Designing a minibinder against a Barstar family protein

The target is a Barstar family protein from Gammaproteobacteria.

Target sequence: MDDPQQTWDDYYSRIKTRKVDEATMLWENMLKAGVSSETVFAMDFTHFCDLPEKLKELGKQLSENYELEFSHVDDKGYQFLSGTTRPYGNELSQVDFIGWVEFMCDVAQSYSCVFSSFTIESPELGLIWSNKDVESEKG

Starting binder: SMEERRRRIRELLRQMRELAYSIMEGPLTPEMVREYKRLVRELDEEIRKAVEAGDTEFVSAYESFKRLVRWAIHDA

This is the structural model for those sequences.
Amino acid sequence: MDDPQQTWDDYYSRIKTRKVDEATMLWENMLKAGVSSETVFAMDFTHFCDLPEKLKELGKQLSENYELEFSHVDDKGYQFLSGTTRPYGNELSQVDFIGWVEFMCDVAQSYSCVFSSFTIESPELGLIWSNKDVESEKG
Amino acid sequence: SMEERRRRIRELLRQMRELAYSIMEGPLTPEMVREYKRLVRELDEEIRKAVEAGDTEFVSAYESFKRLVRWAIHDA
């Protein structure tokens, strides 16, 4: 009988591929909307887990660089950790943005959590993009 | 027999693993959710009987696959 760990590894690998594809599509949309090398962004993210202690440990690491908020446990037994770069702004290349998405996938996995969603905003342009805007284009 | 129960548990766990990969490939279907519920019902019973007989070999693997499929359904 196969070890469940390989199946978990494959699950996380598929999540990461999906999130990177979504980020790539978002960046293309952001360029079309007028972002440039000088555009300053704010980013928000959400992770989840059905084991609160794991999510708490993930939060301890992320609290060094992000403002965080924990949800209550939902009716399906999951809890969410939301975070933000605000009020700080960041100039980002595409490589920086993709690297940030990859980091969020990796750090969540290292605590047995899942990177759920992210947004990126340009306050100067008054525009917000979310991976949810392109999620349906993946299946 | 205990050997017969162990074979049945292994087969059910194989089916749960295959379901996990099917859900990952997508899209999630109502049939997949029904299959998950059936597998959980059957495995809960077989694992319970095995544990009552002193056989805990499959508990960790079952809980891990069950958690994974539930996550995959939730994430879908």

All structures and effects described here come from computation, and none has been measured in an experiment.

1. A72->L scores above the starting design and is carried forward. On binder helix 3, alanine only grazes target Y11, whereas leucine rests against the ring, and binder L68 now reaches it too. Binder W71 loses its hydrogen bond to target D50 and its contact with target Y78. The likely explanation is that better nonpolar cover for target Y11 outweighs the losses.

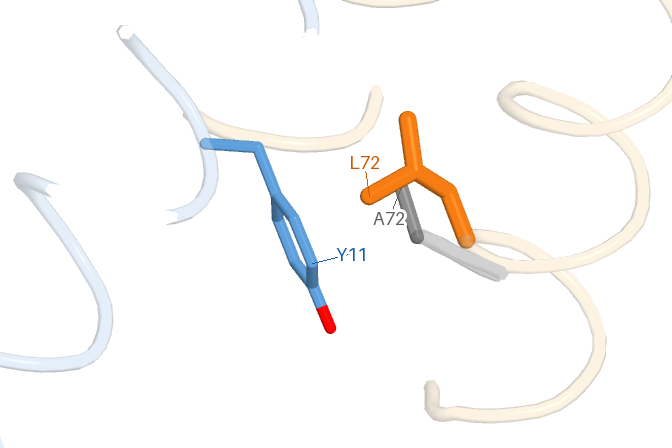
Binder mutation A72->L beside target Y11, with the old side chain in gray, the new one in orange and the target residue in blue. The close-ups each come from a single predicted structure, whose polar contacts are dashed; only those that persist from model to model count as bonds in the text.

2. R10->K/A61->M/L68->H scores below the best design so far and is dropped. Binder position 10 loses a faint contact with target D2, while position 61 stays against target P4. H68 meets the same target residues as leucine, T7, W8 and Y11, but hydrogen bonds from binder Y21 and S64 to target T7 and W8 disappear. A polar ring may suit this largely nonpolar patch poorly, though its effect is not isolated.

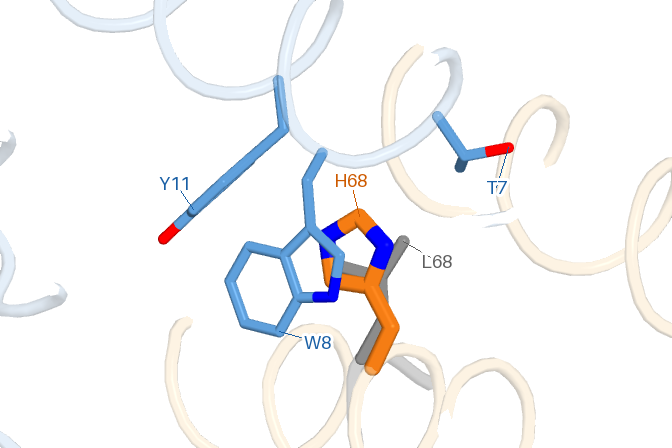
Binder L68->H among target T7, W8 and Y11.

3. With S64->A/L72->D, the design scores far below the best so far. Binder A64 lacks serine's hydroxyl but still hydrogen-bonds to target W8 through its backbone. D72 puts a carboxylate against target Y11, and binder W71 loses its hold on that tyrosine. Partly burying a charge where leucine was helpful is a plausible cost, although either mutation could contribute.

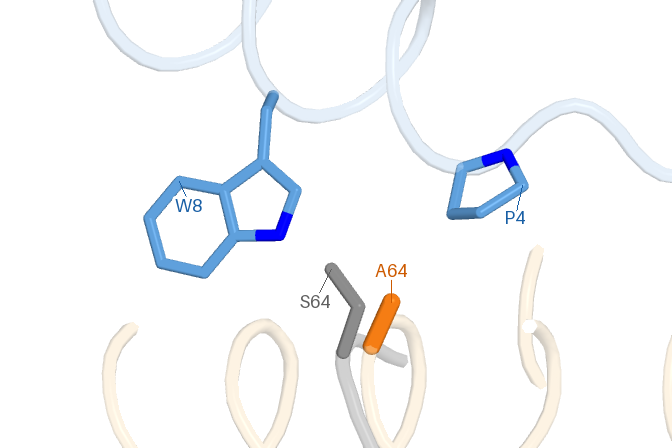
Binder S64->A next to target P4 and W8.

4. E25->N/F65->M/H74->M scores below the best design so far. The salt bridge from binder E25 to target R14 becomes a neutral hydrogen bond. M65 stays on target P4 and exchanges target D2 for T7, while M74 hardly reaches target Y78, which histidine lay against. Losing a charge pair and two flat rings could each matter, and this design cannot separate them.

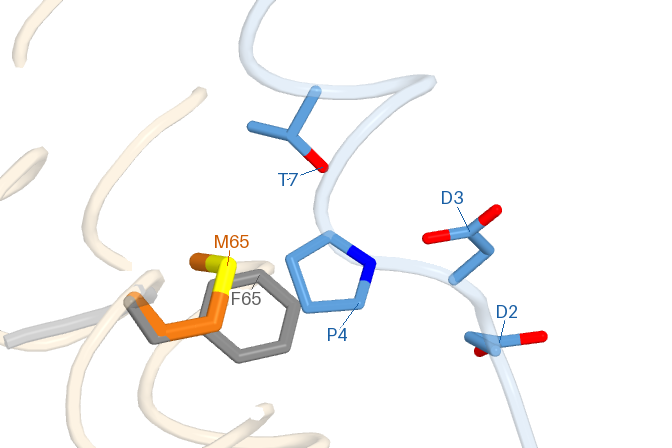
Binder F65->M with target D2, D3, P4 and T7.

5. F65->Y scores level with the best design so far, so phenylalanine stays. Tyrosine keeps the contact with target P4 but gives up the one with target D2. Aromatic rings often sit well against proline, and that shared feature may be what counts here. The added hydroxyl brings no evident benefit.

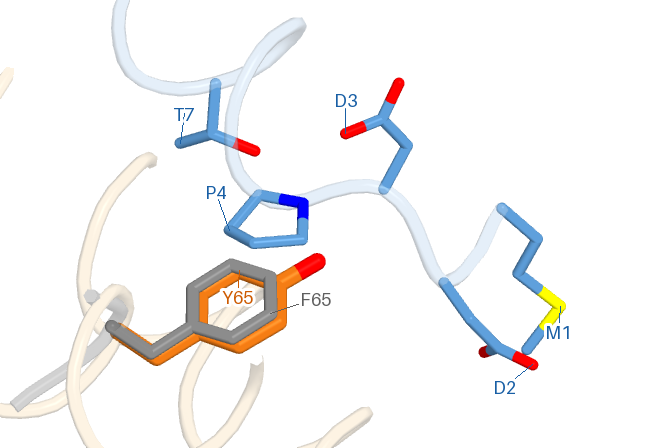
Binder F65->Y near target M1, D2, D3, P4 and T7.

6. The combination R10->H/E25->K/R67->I scores below the best design so far. Binder R67 lies along target W8, D50 and L51 and forms a salt bridge with D50, whereas isoleucine retains only W8. K25 replaces the salt bridge to target R14 with a like charge nearby. H10 picks up target M1, but this and the gains elsewhere apparently do not repay the lost charge pairs.

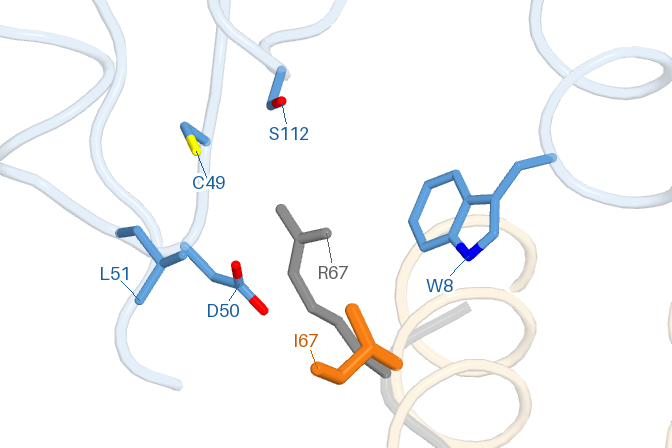
Binder R67->I with target W8, C49, D50, L51 and S112.

7. R14->H/M24->W/E57->D scores below the best design so far. Binder H14 touches and hydrogen-bonds to target D2, W24 adds target D10 to methionine's contacts, and the shorter D57 largely lets go of target M1. Meanwhile binder R17, Y21 and D75 lose polar links to target D2, T7 and Y11, respectively. The bulky tryptophan may disturb its neighbors, but the other mutations could also be responsible.

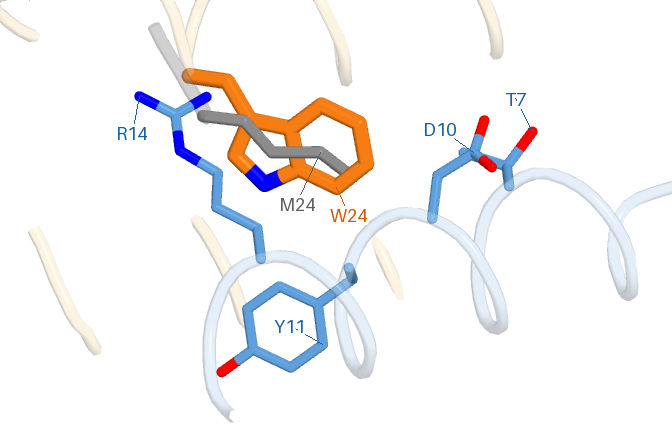
Binder M24->W against target T7, D10, Y11 and R14.

8. The design carrying R17->K/Y21->E/S64->E scores below the best so far. K17 remains beside target D2 without arginine's salt bridge. Binder Y21 covers and hydrogen-bonds to target T7 and D10, whereas glutamate makes no lasting contact, perhaps because D10 repels it. E64 preserves serine's contacts with target P4 and W8, so the visible losses lie on binder helix 1.

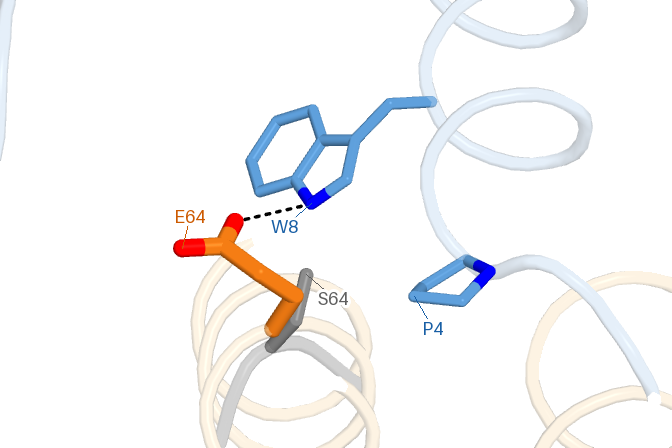
Binder S64->E beside target P4 and W8.

9. Y21->T/A61->V/F65->R scores far below the best design so far. The short T21 loses tyrosine's contacts with target T7 and D10. V61 still meets target P4, but R65 leaves that proline and forms a salt bridge with target D2. A charge pair near the end of a chain is probably a poor exchange for two aromatic rings lying against the target.

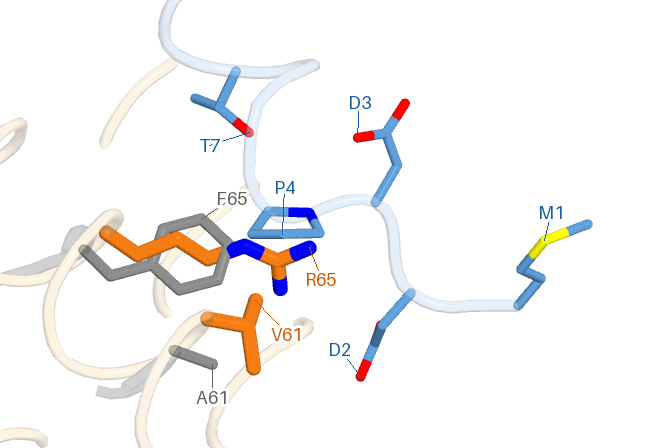
Binder F65->R and A61->V with target M1, D2, D3, P4 and T7.

10. E35->D/A61->T/H74->Y scores above the best design so far, and all three mutations join L72. Binder position 35, on helix 2, makes no lasting target contact in either form, and T61 meets target P4 as alanine did. Position 74 changes most: histidine touched only target Y78, while tyrosine lies among target F48, K76, Y78 and F80 and hydrogen-bonds to target D74. A larger ring with a polar tip seems well suited to this patch, though it is not tested alone.

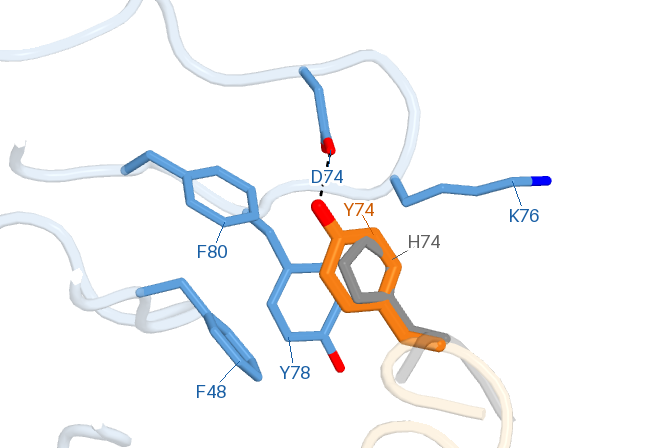
Binder H74->Y among target F48, D74, K76, Y78 and F80.

11. M24->V scores below the best design so far and is not kept. Binder M24 stretches across target T7, Y11 and R14, but valine reaches only R14. With no other mutation present, the loss belongs to this position. It suggests that being nonpolar is not enough, and that the side chain also needs length.

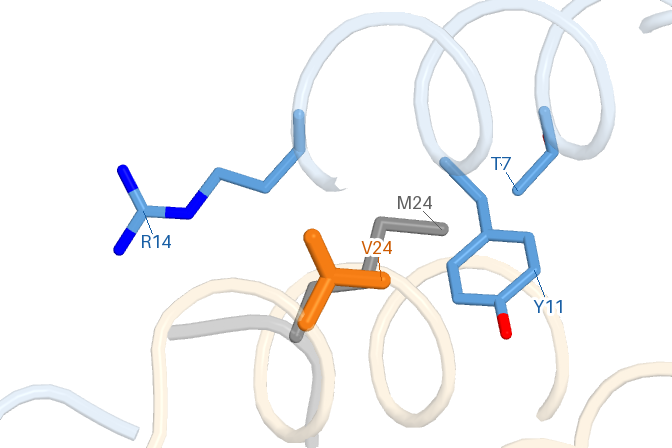
Binder M24->V facing target T7, Y11 and R14.

12. With L13->V/W71->I, the design scores above the best so far, and both mutations are kept. Neither residue at binder position 13 has a lasting target contact. I71 retains target W8, Y11, F48 and Y78 but sheds tryptophan's contacts with target C49, D50, C113 and V114 and its hydrogen bond to Y11. Binder R70 also loses its salt bridge to target D50. The contacts do not explain the gain, and neither mutation can be credited alone.

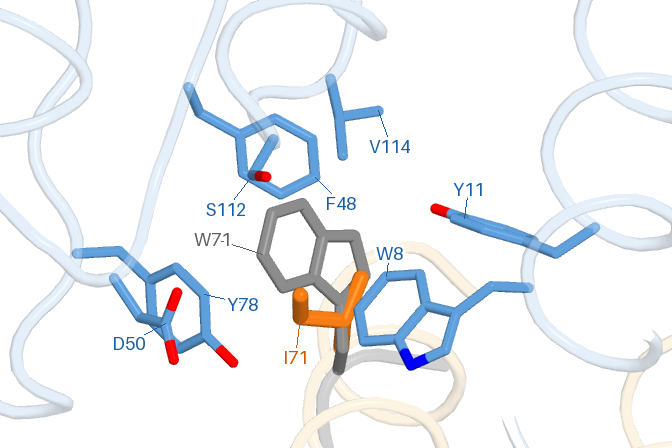
Binder W71->I with target W8, Y11, F48, D50, Y78 and V114.

13. Y21->S/F65->W/I71->K scores below the best design so far. S21 falls out of contact with target T7 and D10, while W65 adds target D3 and a hydrogen bond to the backbone of target D2. K71 forms polar links to target D50 and S112 but leaves the rings of target F48 and Y78. The new polar bonds seem not to make up for the lost contacts involving aromatic rings.

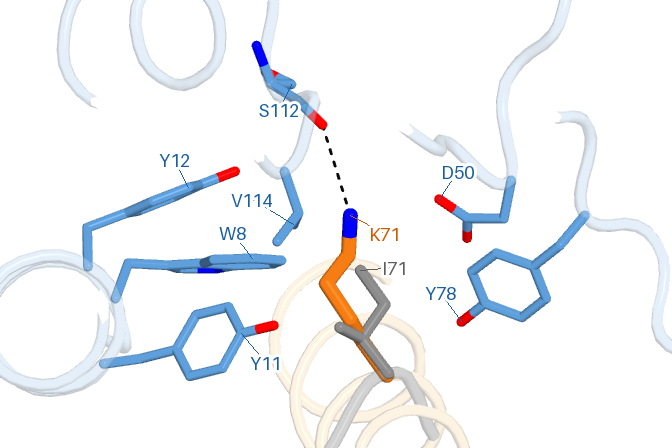
Binder I71->K with target W8, Y11, D50, Y78, S112 and V114.

14. R10->Q/R17->W scores about the same as the best design so far and is not adopted. Binder position 10 has no persistent target contact either way. Position 17 trades its salt bridge with target D2 for contact with target M1 and a hydrogen bond to that residue's backbone. The target's N-terminus appears to accept either arrangement.

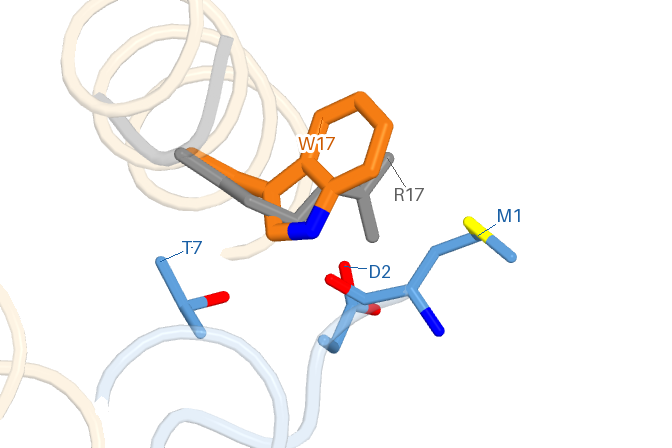
Binder R17->W near target M1, D2 and T7.

15. The pair E25->F/L68->P scores far below the best design so far. F25 settles against target R14, which binder M24 no longer touches. Leucine at binder position 68 spans target T7, W8 and Y11, whereas proline keeps only W8. Proline also lacks the backbone NH needed for helical hydrogen bonding, so distortion of binder helix 3 is a likely, though unisolated, cause.

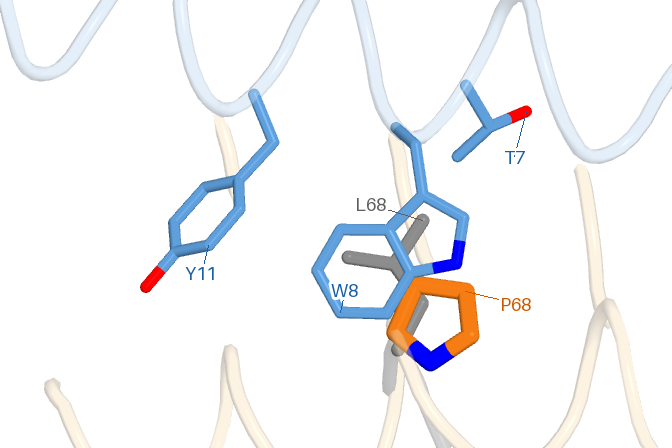
Binder L68->P beside target T7, W8 and Y11.

16. F65->E/D75->L scores far below the best design so far. E65 still touches target P4 and hydrogen-bonds to target T7, but it replaces a ring with a negative charge near target D2 and D3. L75 stays on target F48 yet cannot make aspartate's hydrogen bond to target Y11, and binder I71 loses that tyrosine too. Charge repulsion and poorer contact with Y11 may both contribute.

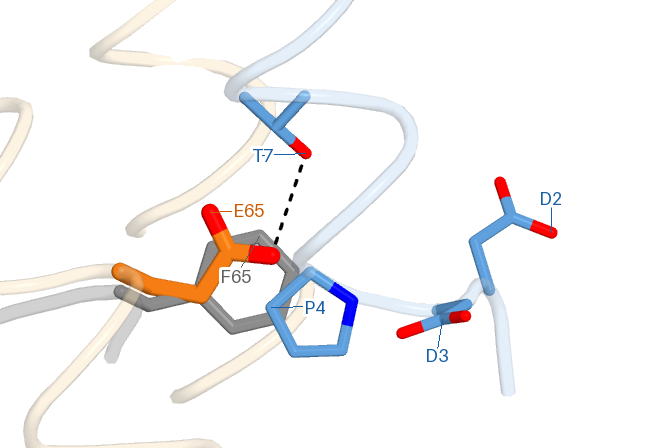
Binder F65->E with target D2, D3, P4 and T7.

17. Y21->F/I71->L scores on a par with the best design so far, which stays unchanged. F21 still covers target T7 and D10 without tyrosine's hydrogen bonds, suggesting that the ring matters more than the hydroxyl. L71 keeps target W8, Y11 and F48, adds target V114 and hydrogen-bonds to target Y78 through its own backbone. Both conservative mutations seem tolerated, although opposing effects could cancel.

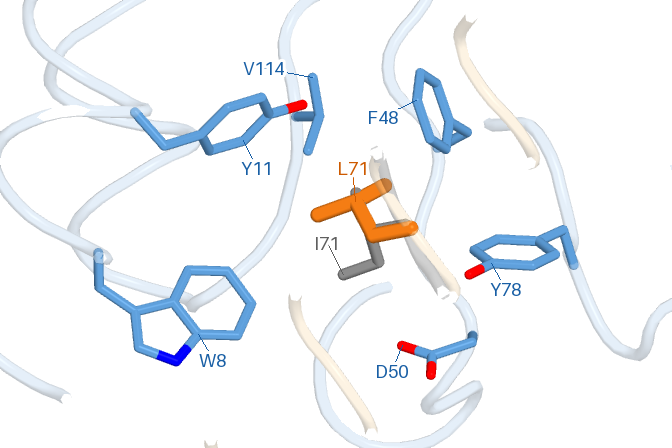
Binder I71->L among target W8, Y11, F48, D50, Y78 and V114.

18. R10->M scores about the same as the best design so far, and arginine remains. Neither side chain holds a lasting contact with the target. Removing the charge probably matters little because this part of binder helix 1 lies outside the main interface.

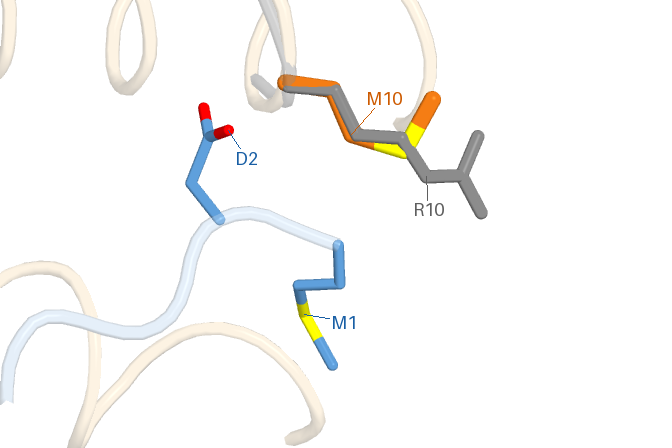
Binder R10->M with target M1 and D2.

19. With I71->F, the design scores level with the best so far, so isoleucine is retained. Phenylalanine keeps target W8, Y11, F48 and Y78 and adds target D50 and V114. Binder R70 regains its salt bridge to target D50, while binder R67 loses its hydrogen bond to the backbone of target S112. The site appears to accept several nonpolar shapes without rewarding extra contact.

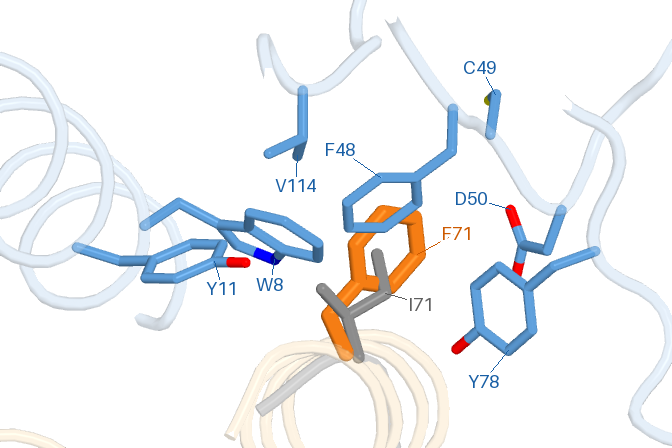
Binder I71->F among target W8, Y11, F48, D50, Y78 and V114.

The best design overall is design 12, which carries L13->V/E35->D/A61->T/W71->I/A72->L/H74->Y. It scores far above the starting design, and its interface is predicted with confidence.

Final binder: SMEERRRRIRELVRQMRELAYSIMEGPLTPEMVRDYKRLVRELDEEIRKAVEAGDTEFVSTYESFKRLVRILIYDA

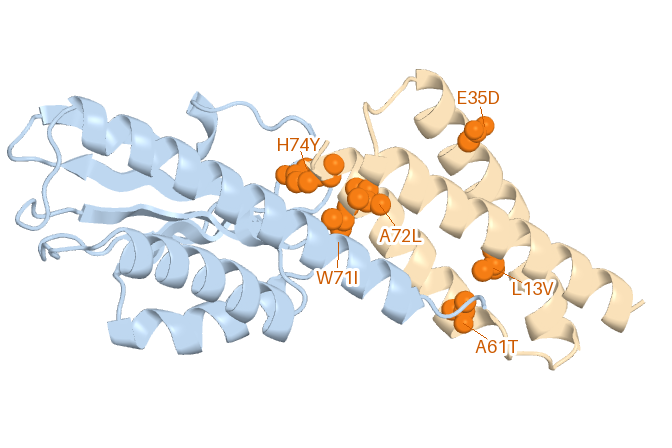
The whole final complex, with the target in pale blue, the binder in pale orange and the side chains that differ from the start as orange spheres.

The predictions favor a binder whose helix 3 lays nonpolar side chains over target W8, Y11, F48 and Y78. That means leucine at binder positions 68 and 72, the latter being the only gain traced to a single mutation, and isoleucine, leucine or phenylalanine at 71. Tyrosine at 74, which arrived with other mutations, extends the interface to target F80 and D74. At the other end, phenylalanine or tyrosine at binder position 65 covers target P4. On binder helix 1, the favored designs have an aromatic ring at 21 over target T7 and D10, and a long, flexible methionine at 24 reaching target Y11 and R14.

Around this core, the best model keeps polar links from binder S64 to target W8, from binder R67 to target D50 and from binder D75 to target Y11. Binder positions 10 and 17 appear more forgiving.

The predictions disfavor shortening binder M24 to valine. On the less certain evidence of combined mutations, they also argue against removing the ring at binder position 21, placing a charge at 65, 71 or 72, putting histidine or proline at 68, and replacing R67 or D75 with a nonpolar residue. For predicted binding to this target, a well-fitted nonpolar surface seems to count for more than added salt bridges or sheer side-chain size.